# Side-chain edits in a nanobody against aspartate 1-decarboxylase

This site on bacterial aspartate 1-decarboxylase poses a problem of mixed chemistry. Acidic and basic side chains lie among isoleucines and exposed backbone, so a binder must accommodate both charges while covering nonpolar surface.

Target sequence: MFRTMLGGKIHRATVTEADLNYVGSITVDQDLLDAAGIYPNEKVAIVNNNNGERFETYTIAGKRGSGVICLNGAAARLVQKGDIVIIMSYVQLSEPEIAAHEPKVVLVDGNNKIRDIISYEPPHTVL

Starting nanobody: DVQLQASGGGSVQAGGSLRLSCVASQNILRISVMGWYRQVPGSQRERVALISRSQAIIAGSVEGRFTISRDNAKNSIYLQMNNLKPEDSAVYYCRAVRRRFYWGQGTQVTVSS

In silico complex, binder last:
């Protein structure tokens, strides 16, 4: 039996650009994707904290260290520069894999630089 | 799986320096982020420093005193700890982030007055 589990999350990143003139996607600093365990071209769910929009798109790797979070194409109509978004990937895991699974939650600062990477742990575990 | 070997801990008087080393069992270019955490008994592990391919981050409590670096050829990261204080005494753990979180066994740092 397979379950869909949170794979990775980039938590409260700041949108740096919205580009209507490109294919529908989200361009993300590749250091953030790597830290979250998200591949380029992987499907992600996005929540915009400023307007409540929730949508899905795929990732494009942006320049490492740039802090880029750019919504492209039609997705650009769902955000404004400066909006705070949550970017999530989901993975399908077998029940044995779930026991050892540690989702990667990337915490960022206002410039989208990594502050920490944490996991959702059972309550008795400390990271 | 990534195995991490931390070393370089020990006892030092306040104002002294130590350099911690962490050697990874895999090519660290394949590891997205590595770093150092510390823990005193009865407390949660505290982030001390992180290093990615593009940036290094130092916790505010040790900024200006600690520096993190990486040596890709030796598959290692280092924590240079200067001007050590008694409150820096802790077990220091190296961590690697890849498919999972991988932790080293830790190395004790003891700073005496």
């Amino acid at each position: 039996m397979f379950r869909t589990m949170l794979g990775g999350k980039i938590h409260r990143a700041t949108v740096t650009e919205a580009d209507l003139n490109y294919v529908g996607s989200i361009t993300v600093d590749q250091d953030l994707l790597d830290a979250a365990g998200i591949y380029p071209n992987e499907k992600v769910a996005i929540v915009n904290n400023n307007n409540g929009e929730r949508f899905e798109t795929y990732t494009i790797a942006g320049k490492r260290g740039s802090g880029v979070i750019c919504l492209n194409g039609a997705a650009a109509r769902l955000v404004q520069k400066g909006d705070i978004v949550i970017i999530m990937s989901y993975v399908q895991l077998s029940e044995p894999e779930i026991a050892a699974h540690e989702p990667k939650v990337v915490l960022v600062d206002g410039n989208n630089k990594i502050r920490d990477i944490i996991s959702y742990e059972p309550p008795h575990t400390v990271l | 799986d990534v195995q991490l070997q931390a070393s370089g801990g020990g006892s030092v008087q306040a104002g002294g320096s130590l350099r911690l080393s962490c050697v990874a069992s895999q090519n660290i270019l394949r590891i997205s982020v590595m770093g150092w955490y510390r823990q005193v008994p009865g407390s949660q592990r505290e982030r001390v420093a992180l290093i990615s391919r593009s940036q290094a981050i130092i916790a505010g409590s040790v900024e200006g005193r600690f520096t993190i670096s990486r040596d890709n050829a030796k598959n290692s990261i280092y924590l240079q700890m200067n001007n050590l204080k008694p409150e820096d005494s802790a077990v220091y753990y190296c961590r690697a982030v890849r498919r999972r979180f991988y932790w080293g066994q830790g190395t004790q740092v003891t700073v005496s007055s």

Numbering runs sequentially along each chain, without an antibody scheme. All structures and binding outcomes are computed, and none has been tested experimentally. Each trial edits the nanobody, starting from the best design so far.

## 1. Arg95 to Tyr

Arg95, in CDR3, forms a salt bridge with target Asp116 and hydrogen-bonds to the backbone of target Ile117. With Tyr here, the binder likely ranks far below the starting design. No reliable binding mode emerges, plausibly because a neutral ring cannot replace the charge pairing.

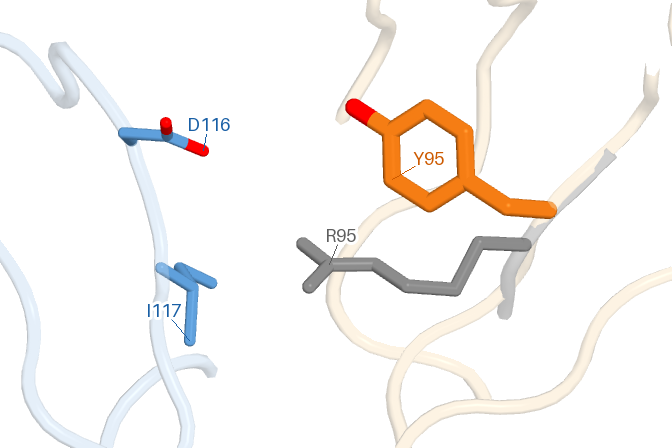
Arg95 to Tyr near Asp116 and Ile117, with the old side chain gray, the new one orange and target residues blue. Here and below, any dashes link polar atoms that lie close in one sampled model; the text follows the consensus of the predictions, so the two can differ.

## 2. Ile57 to Asn

Ile57, in CDR2, only grazes target Ile114. When Asn replaces it, binding should strengthen, and the edit is carried forward. Asn57 lightly touches target Ile114 and Arg115. These contacts explain little, though a polar amide may suit a largely exposed position.

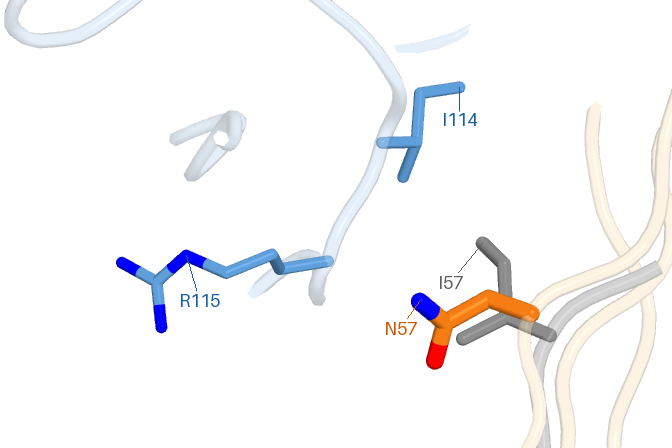
Ile57 to Asn near target Ile114 and Arg115.

## 3. Leu50 to Tyr

Leu50, in CDR2, rests against target Asp116. In the Tyr variant, predicted recognition is much poorer than in the best design so far. Tyr50 contacts target Ile114 and hydrogen-bonds to its backbone, but binder Arg53 leaves target Arg64, and binder Ser54 loses its backbone hydrogen bond to target Asp31. The ring probably displaces the loop.

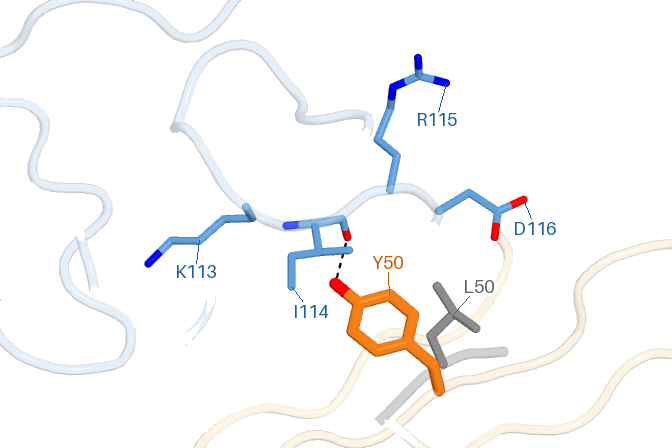
Leu50 to Tyr beside target Lys113 through Asp116.

## 4. Ser32 to Trp and Leu50 to Asp

Ser32, in CDR1, lies against target Asp34, and Leu50 against target Asp116. With both edits, the binder is expected to bind far worse. The model finds no dependable placement. Trp may crowd the target helix and Asp50 may repel Asp116, but their effects cannot be separated.

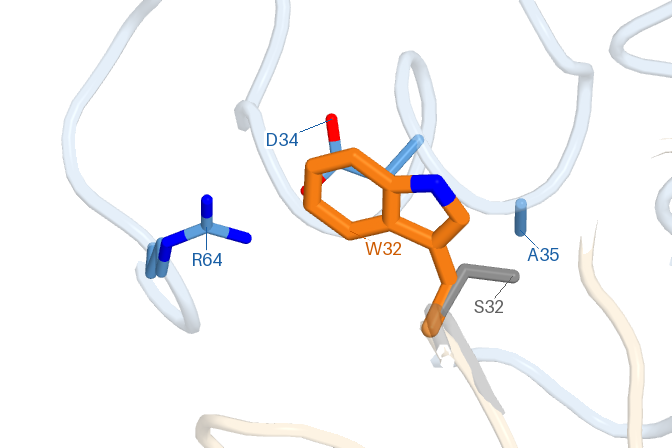
Ser32 to Trp, overlaid on the earlier pose, near target Asp34, Ala35 and Arg64.

## 5. Ser32 to Met

Here the serine against target Asp34 changes alone. Relative to the best design so far, predicted affinity is lowered. Met32 keeps that contact, but the backbone of binder Ser54 releases target Asp31. A long side chain may disturb how the neighboring loop sits on the helix.

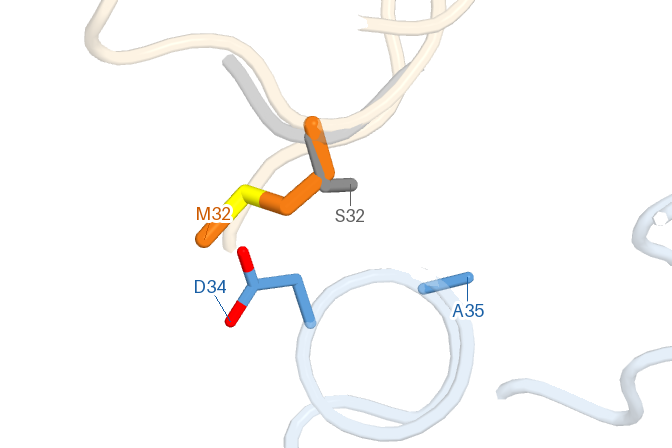
Ser32 to Met near target Asp34 and Ala35.

## 6. Val33 to Leu and Arg95 to Tyr

Val33, in CDR1, covers target Ile117, while Arg95 holds that residue's backbone and target Asp116. This variant likely ranks far below the best design so far. It has no credible docked position. Tyr95 alone gives the same result, so little can be learned about Leu33.

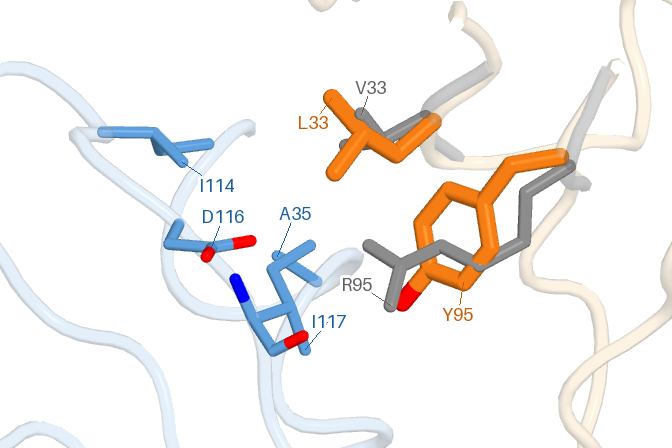
Val33 to Leu and Arg95 to Tyr, overlaid on the earlier pose, near target Ala35, Ile114, Asp116 and Ile117.

## 7. Arg99 to Pro

Arg99, in CDR3, hydrogen-bonds through its backbone to target Lys104. When Pro is introduced, binding should weaken sharply. That bond survives, but the backbones of binder Arg98, Phe101 and Ser54 lose their bonds to target Lys104, Glu102 and Asp31, respectively. Proline's constrained ring probably reshapes CDR3.

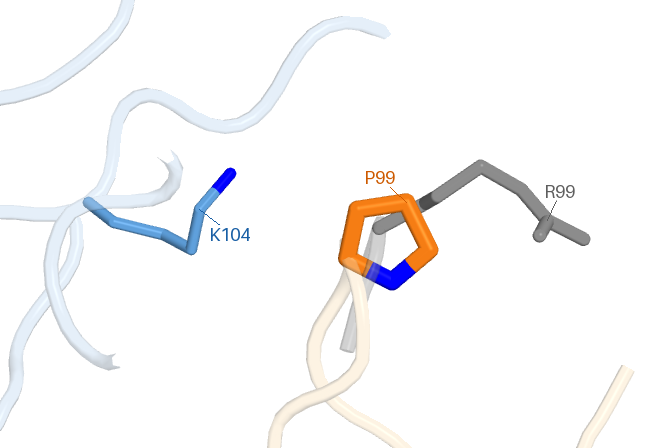
Arg99 to Pro near target Lys104.

## 8. Gln55 to Asn

Gln55, in CDR2, leans on target Lys113. In the Asn variant, predicted recognition improves, and the edit joins Asn57 in the best design so far. Asn55 only brushes target Asp31, Gly65 and Lys113, and binder Ser54 loses a hydrogen bond to the Gly65 backbone. The contacts do not explain the gain, although a shorter amide may fit more easily.

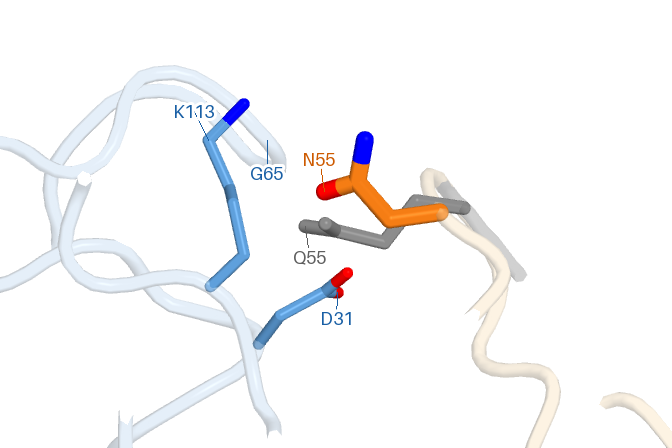
Gln55 to Asn near target Asp31, Gly65 and Lys113.

## 9. Val33 to Ala and Arg53 to Lys

Val33 covers target Ile117, and Arg53, in CDR2, lies against target Arg64 despite their like charges. With both edits, the binder is expected to bind far worse. Ala33 just reaches target Ala99, and Lys53 has no stable partner. Binder Leu50 and Ser54 also leave target Asp116 and Arg64, respectively, suggesting that the whole nanobody shifts.

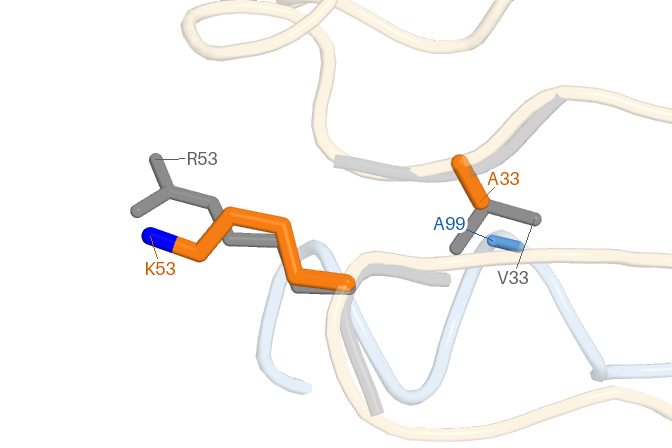
Val33 to Ala and Arg53 to Lys, with the old binder overlaid on the new pose and target Ala99 drawn.

## 10. Asn55 to Arg

Asn55 sits loosely among target Asp31, Gly65 and Lys113. With Arg here, predicted affinity is lowered. Arg55 hydrogen-bonds to the Gly65 backbone but brings positive charge close to Lys113, and binder Ser54 loses its backbone bond to Asp31. Repulsion and extra length probably outweigh the new bond.

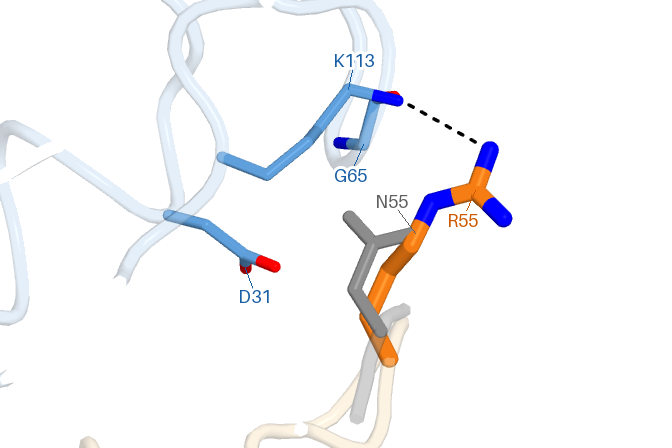
Asn55 to Arg near target Asp31, Gly65 and Lys113.

## 11. Ser52 to Arg

Ser52, in CDR2, hydrogen-bonds to target Asp31. With Arg here, the binder likely ranks far below the best design so far. Arg52 forms a salt bridge with Asp31 and contacts target Ile114, but binder Ser54 loses its hold on both Asp31 and target Arg64. The long side chain seems to prevent the close approach that the serines allow.

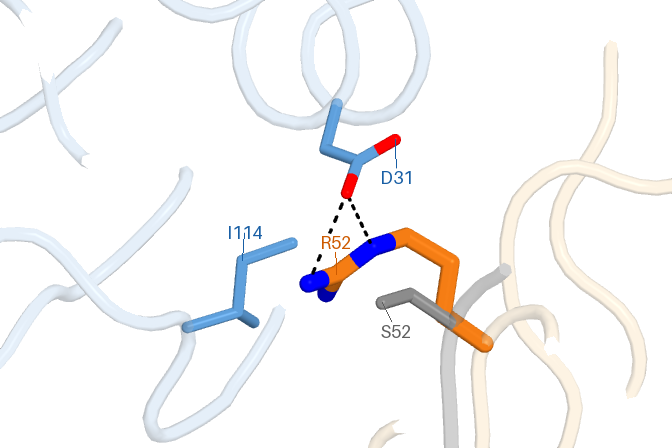
Ser52 to Arg near target Asp31 and Ile114.

## 12. Arg95 to Trp and Arg100 to Leu

These CDR3 arginines form salt bridges with target Asp116 and Glu102, respectively, and Arg95 also bonds to the target Ile117 backbone. When both are replaced, binding should weaken. Trp95 lies against Ile117 and Leu100 against Glu102, while binder Arg47 takes up a salt bridge with Asp116. The new contacts apparently fall short of the lost polar ones, though neither edit is isolated.

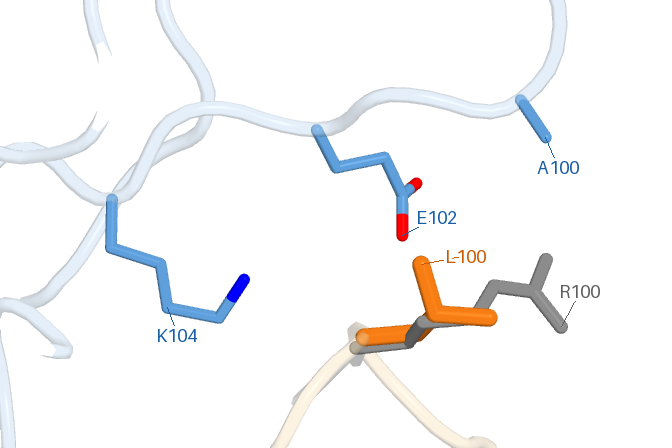
Arg100 to Leu near target Ala100, Glu102 and Lys104.

## 13. Arg53 to Lys

Arg53, next to target Arg64, now changes alone. Predicted recognition is about equal to that of the best design so far, which keeps Arg53. Lys preserves both the packing and the like-charge proximity. The loss in trial 9 therefore probably stems from Ala33, alone or in combination.

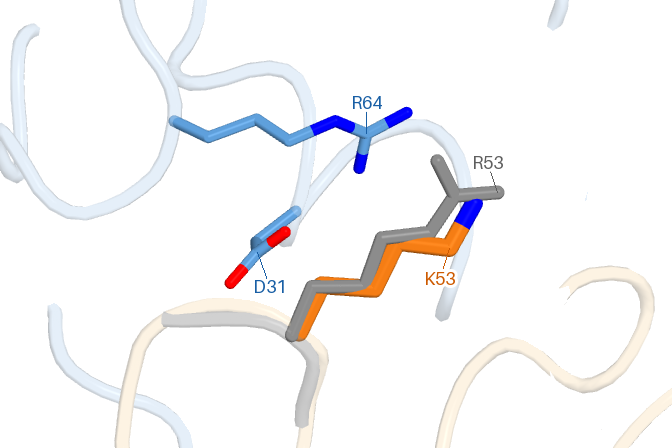
Arg53 to Lys near target Asp31 and Arg64.

## 14. Ser32 to Pro and Arg100 to His

Ser32 touches target Asp34, and Arg100 pairs with target Glu102. With both edits, the binder is expected to bind better, and both are carried forward. Pro32 stays against Asp34. His100 hydrogen-bonds to Glu102 and to the backbone of target Ala100, which it also packs against, while binder Arg98 loses its backbone bond to target Lys104. Pro may stiffen CDR1 and His may fit more snugly, but neither can be credited alone.

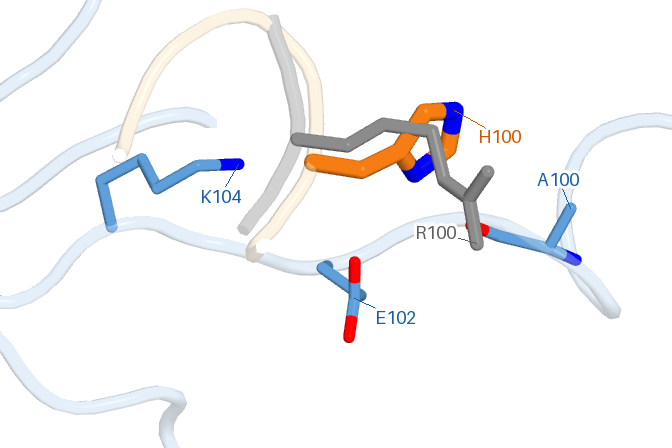
Arg100 to His near target Ala100, Glu102 and Lys104.

## 15. Leu50 to Phe and Arg95 to Asn

Both original residues meet target Asp116, Leu50 by packing and Arg95 by a salt bridge. Predicted affinity is greatly lowered. Phe50 spreads across target Ile114, Arg115 and Asp116, while Asn95 makes no lasting contact. Binder Arg47 gains a salt bridge to Asp116, but binder Tyr37 loses its hydrogen bond there. Either edit could be responsible, given the earlier results at both positions.

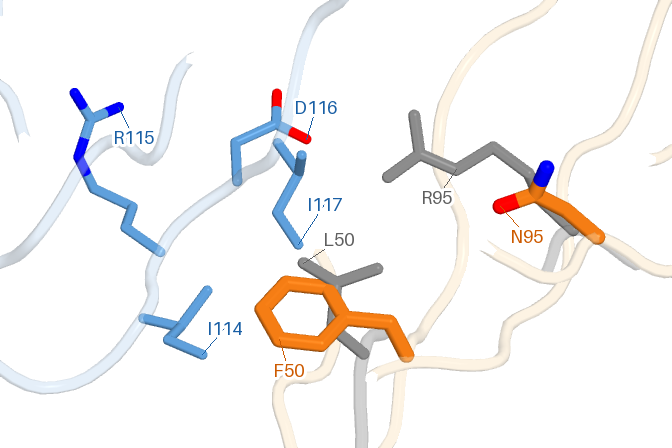
Leu50 to Phe and Arg95 to Asn beside target Ile114 through Ile117.

## 16. Phe101 to Val

Phe101, in CDR3, nestles among target Glu102, Lys104, Ile117, Ile118 and Ser119, and its backbone bonds to Glu102. With Val here, the binder likely ranks below the best design so far. Only the backbone bond remains, and binder His100 loses its bond to Glu102. Valine appears too small to cover this patch.

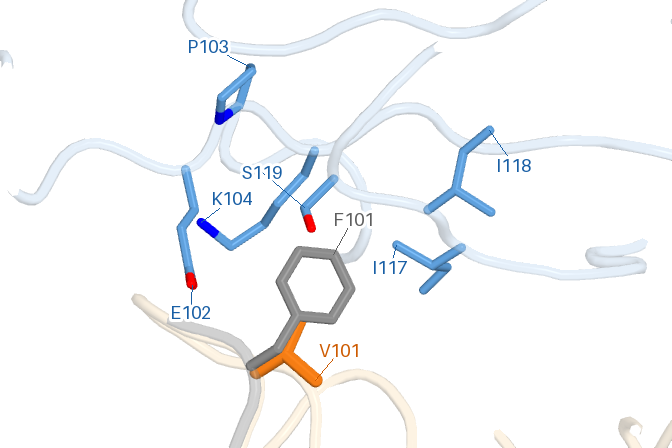
Phe101 to Val among target Glu102 through Lys104 and Ile117 through Ser119.

## 17. Pro32 to Gln and Ser52 to Phe

Pro32 rests on target Asp34, and Ser52 hydrogen-bonds to target Asp31. When both edits are applied, binding should weaken greatly. Gln32 keeps its contact, but Phe52 lies against target Ile114 with no bond to Asp31. Despite new hydrogen bonds elsewhere, binder Ser54 loses its backbone bond to Asp31, and binder Val97 leaves target Ile117. This resembles the crowding inferred for Arg52, although Gln32 may contribute.

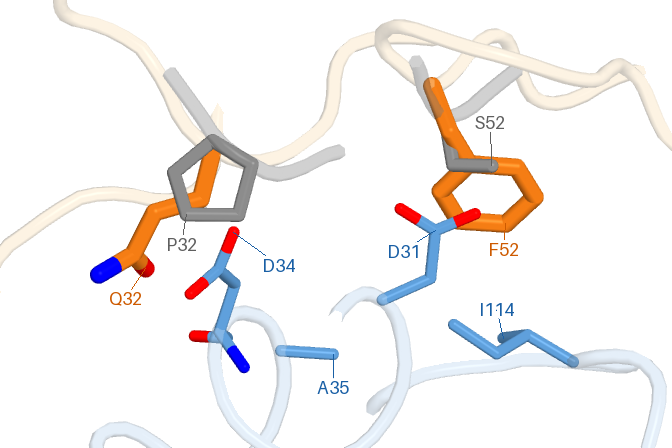
Pro32 to Gln and Ser52 to Phe near target Asp31, Asp34, Ala35 and Ile114.

## 18. Val33 to Thr and Asn57 to Arg

Val33 covers target Ile117, and Asn57 now rests against target Arg115. In this variant, predicted recognition is poorer than in the best design so far. Both contacts persist, Arg57 adds a salt bridge to target Asp109, and binder Ser54 bonds to the target Gly65 backbone. These contacts do not account for the decline, and neither edit is isolated.

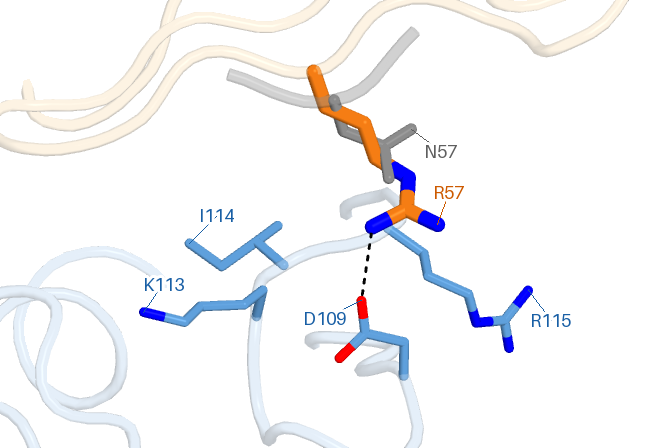
Asn57 to Arg near target Asp109, Lys113, Ile114 and Arg115.

## The final design and what the target favors

The best design overall comes from trial 14 and carries Pro32, Asn55, Asn57 and His100. It is predicted to bind far better than the starting nanobody, with a confidently modelled interface.

Final sequence: DVQLQASGGGSVQAGGSLRLSCVASQNILRIPVMGWYRQVPGSQRERVALISRSNANIAGSVEGRFTISRDNAKNSIYLQMNNLKPEDSAVYYCRAVRRHFYWGQGTQVTVSS

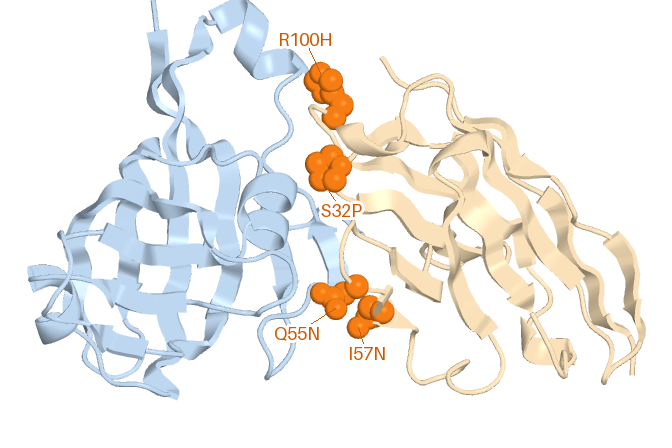
The final complex, with the target pale blue, the binder pale orange and side chains that differ from the start as orange spheres.

The predictions favor a positive Arg95 facing target Asp116, supported by binder Tyr37, Arg47 and Leu50. Around target Ile117 they favor nonpolar cover from binder Val33, Val97 and the aromatic Phe101. Target Asp31 appears to want small hydrogen-bond donors at binder positions 52 and 54, and every variant that loses the Ser54 backbone bond is predicted to bind worse.

At the binder's edges, the predictions favor short neutral amides at 55 and 57 and the combination of Pro32 with His100, while position 53 accepts Arg or Lys. They disfavor replacing Arg95, aromatic rings at 50, long or bulky side chains at 32 and 52, proline at 99, and positive charge at 55 beside target Lys113. A new hydrogen bond or salt bridge is unlikely to help if it displaces the contacts that already seat the loops.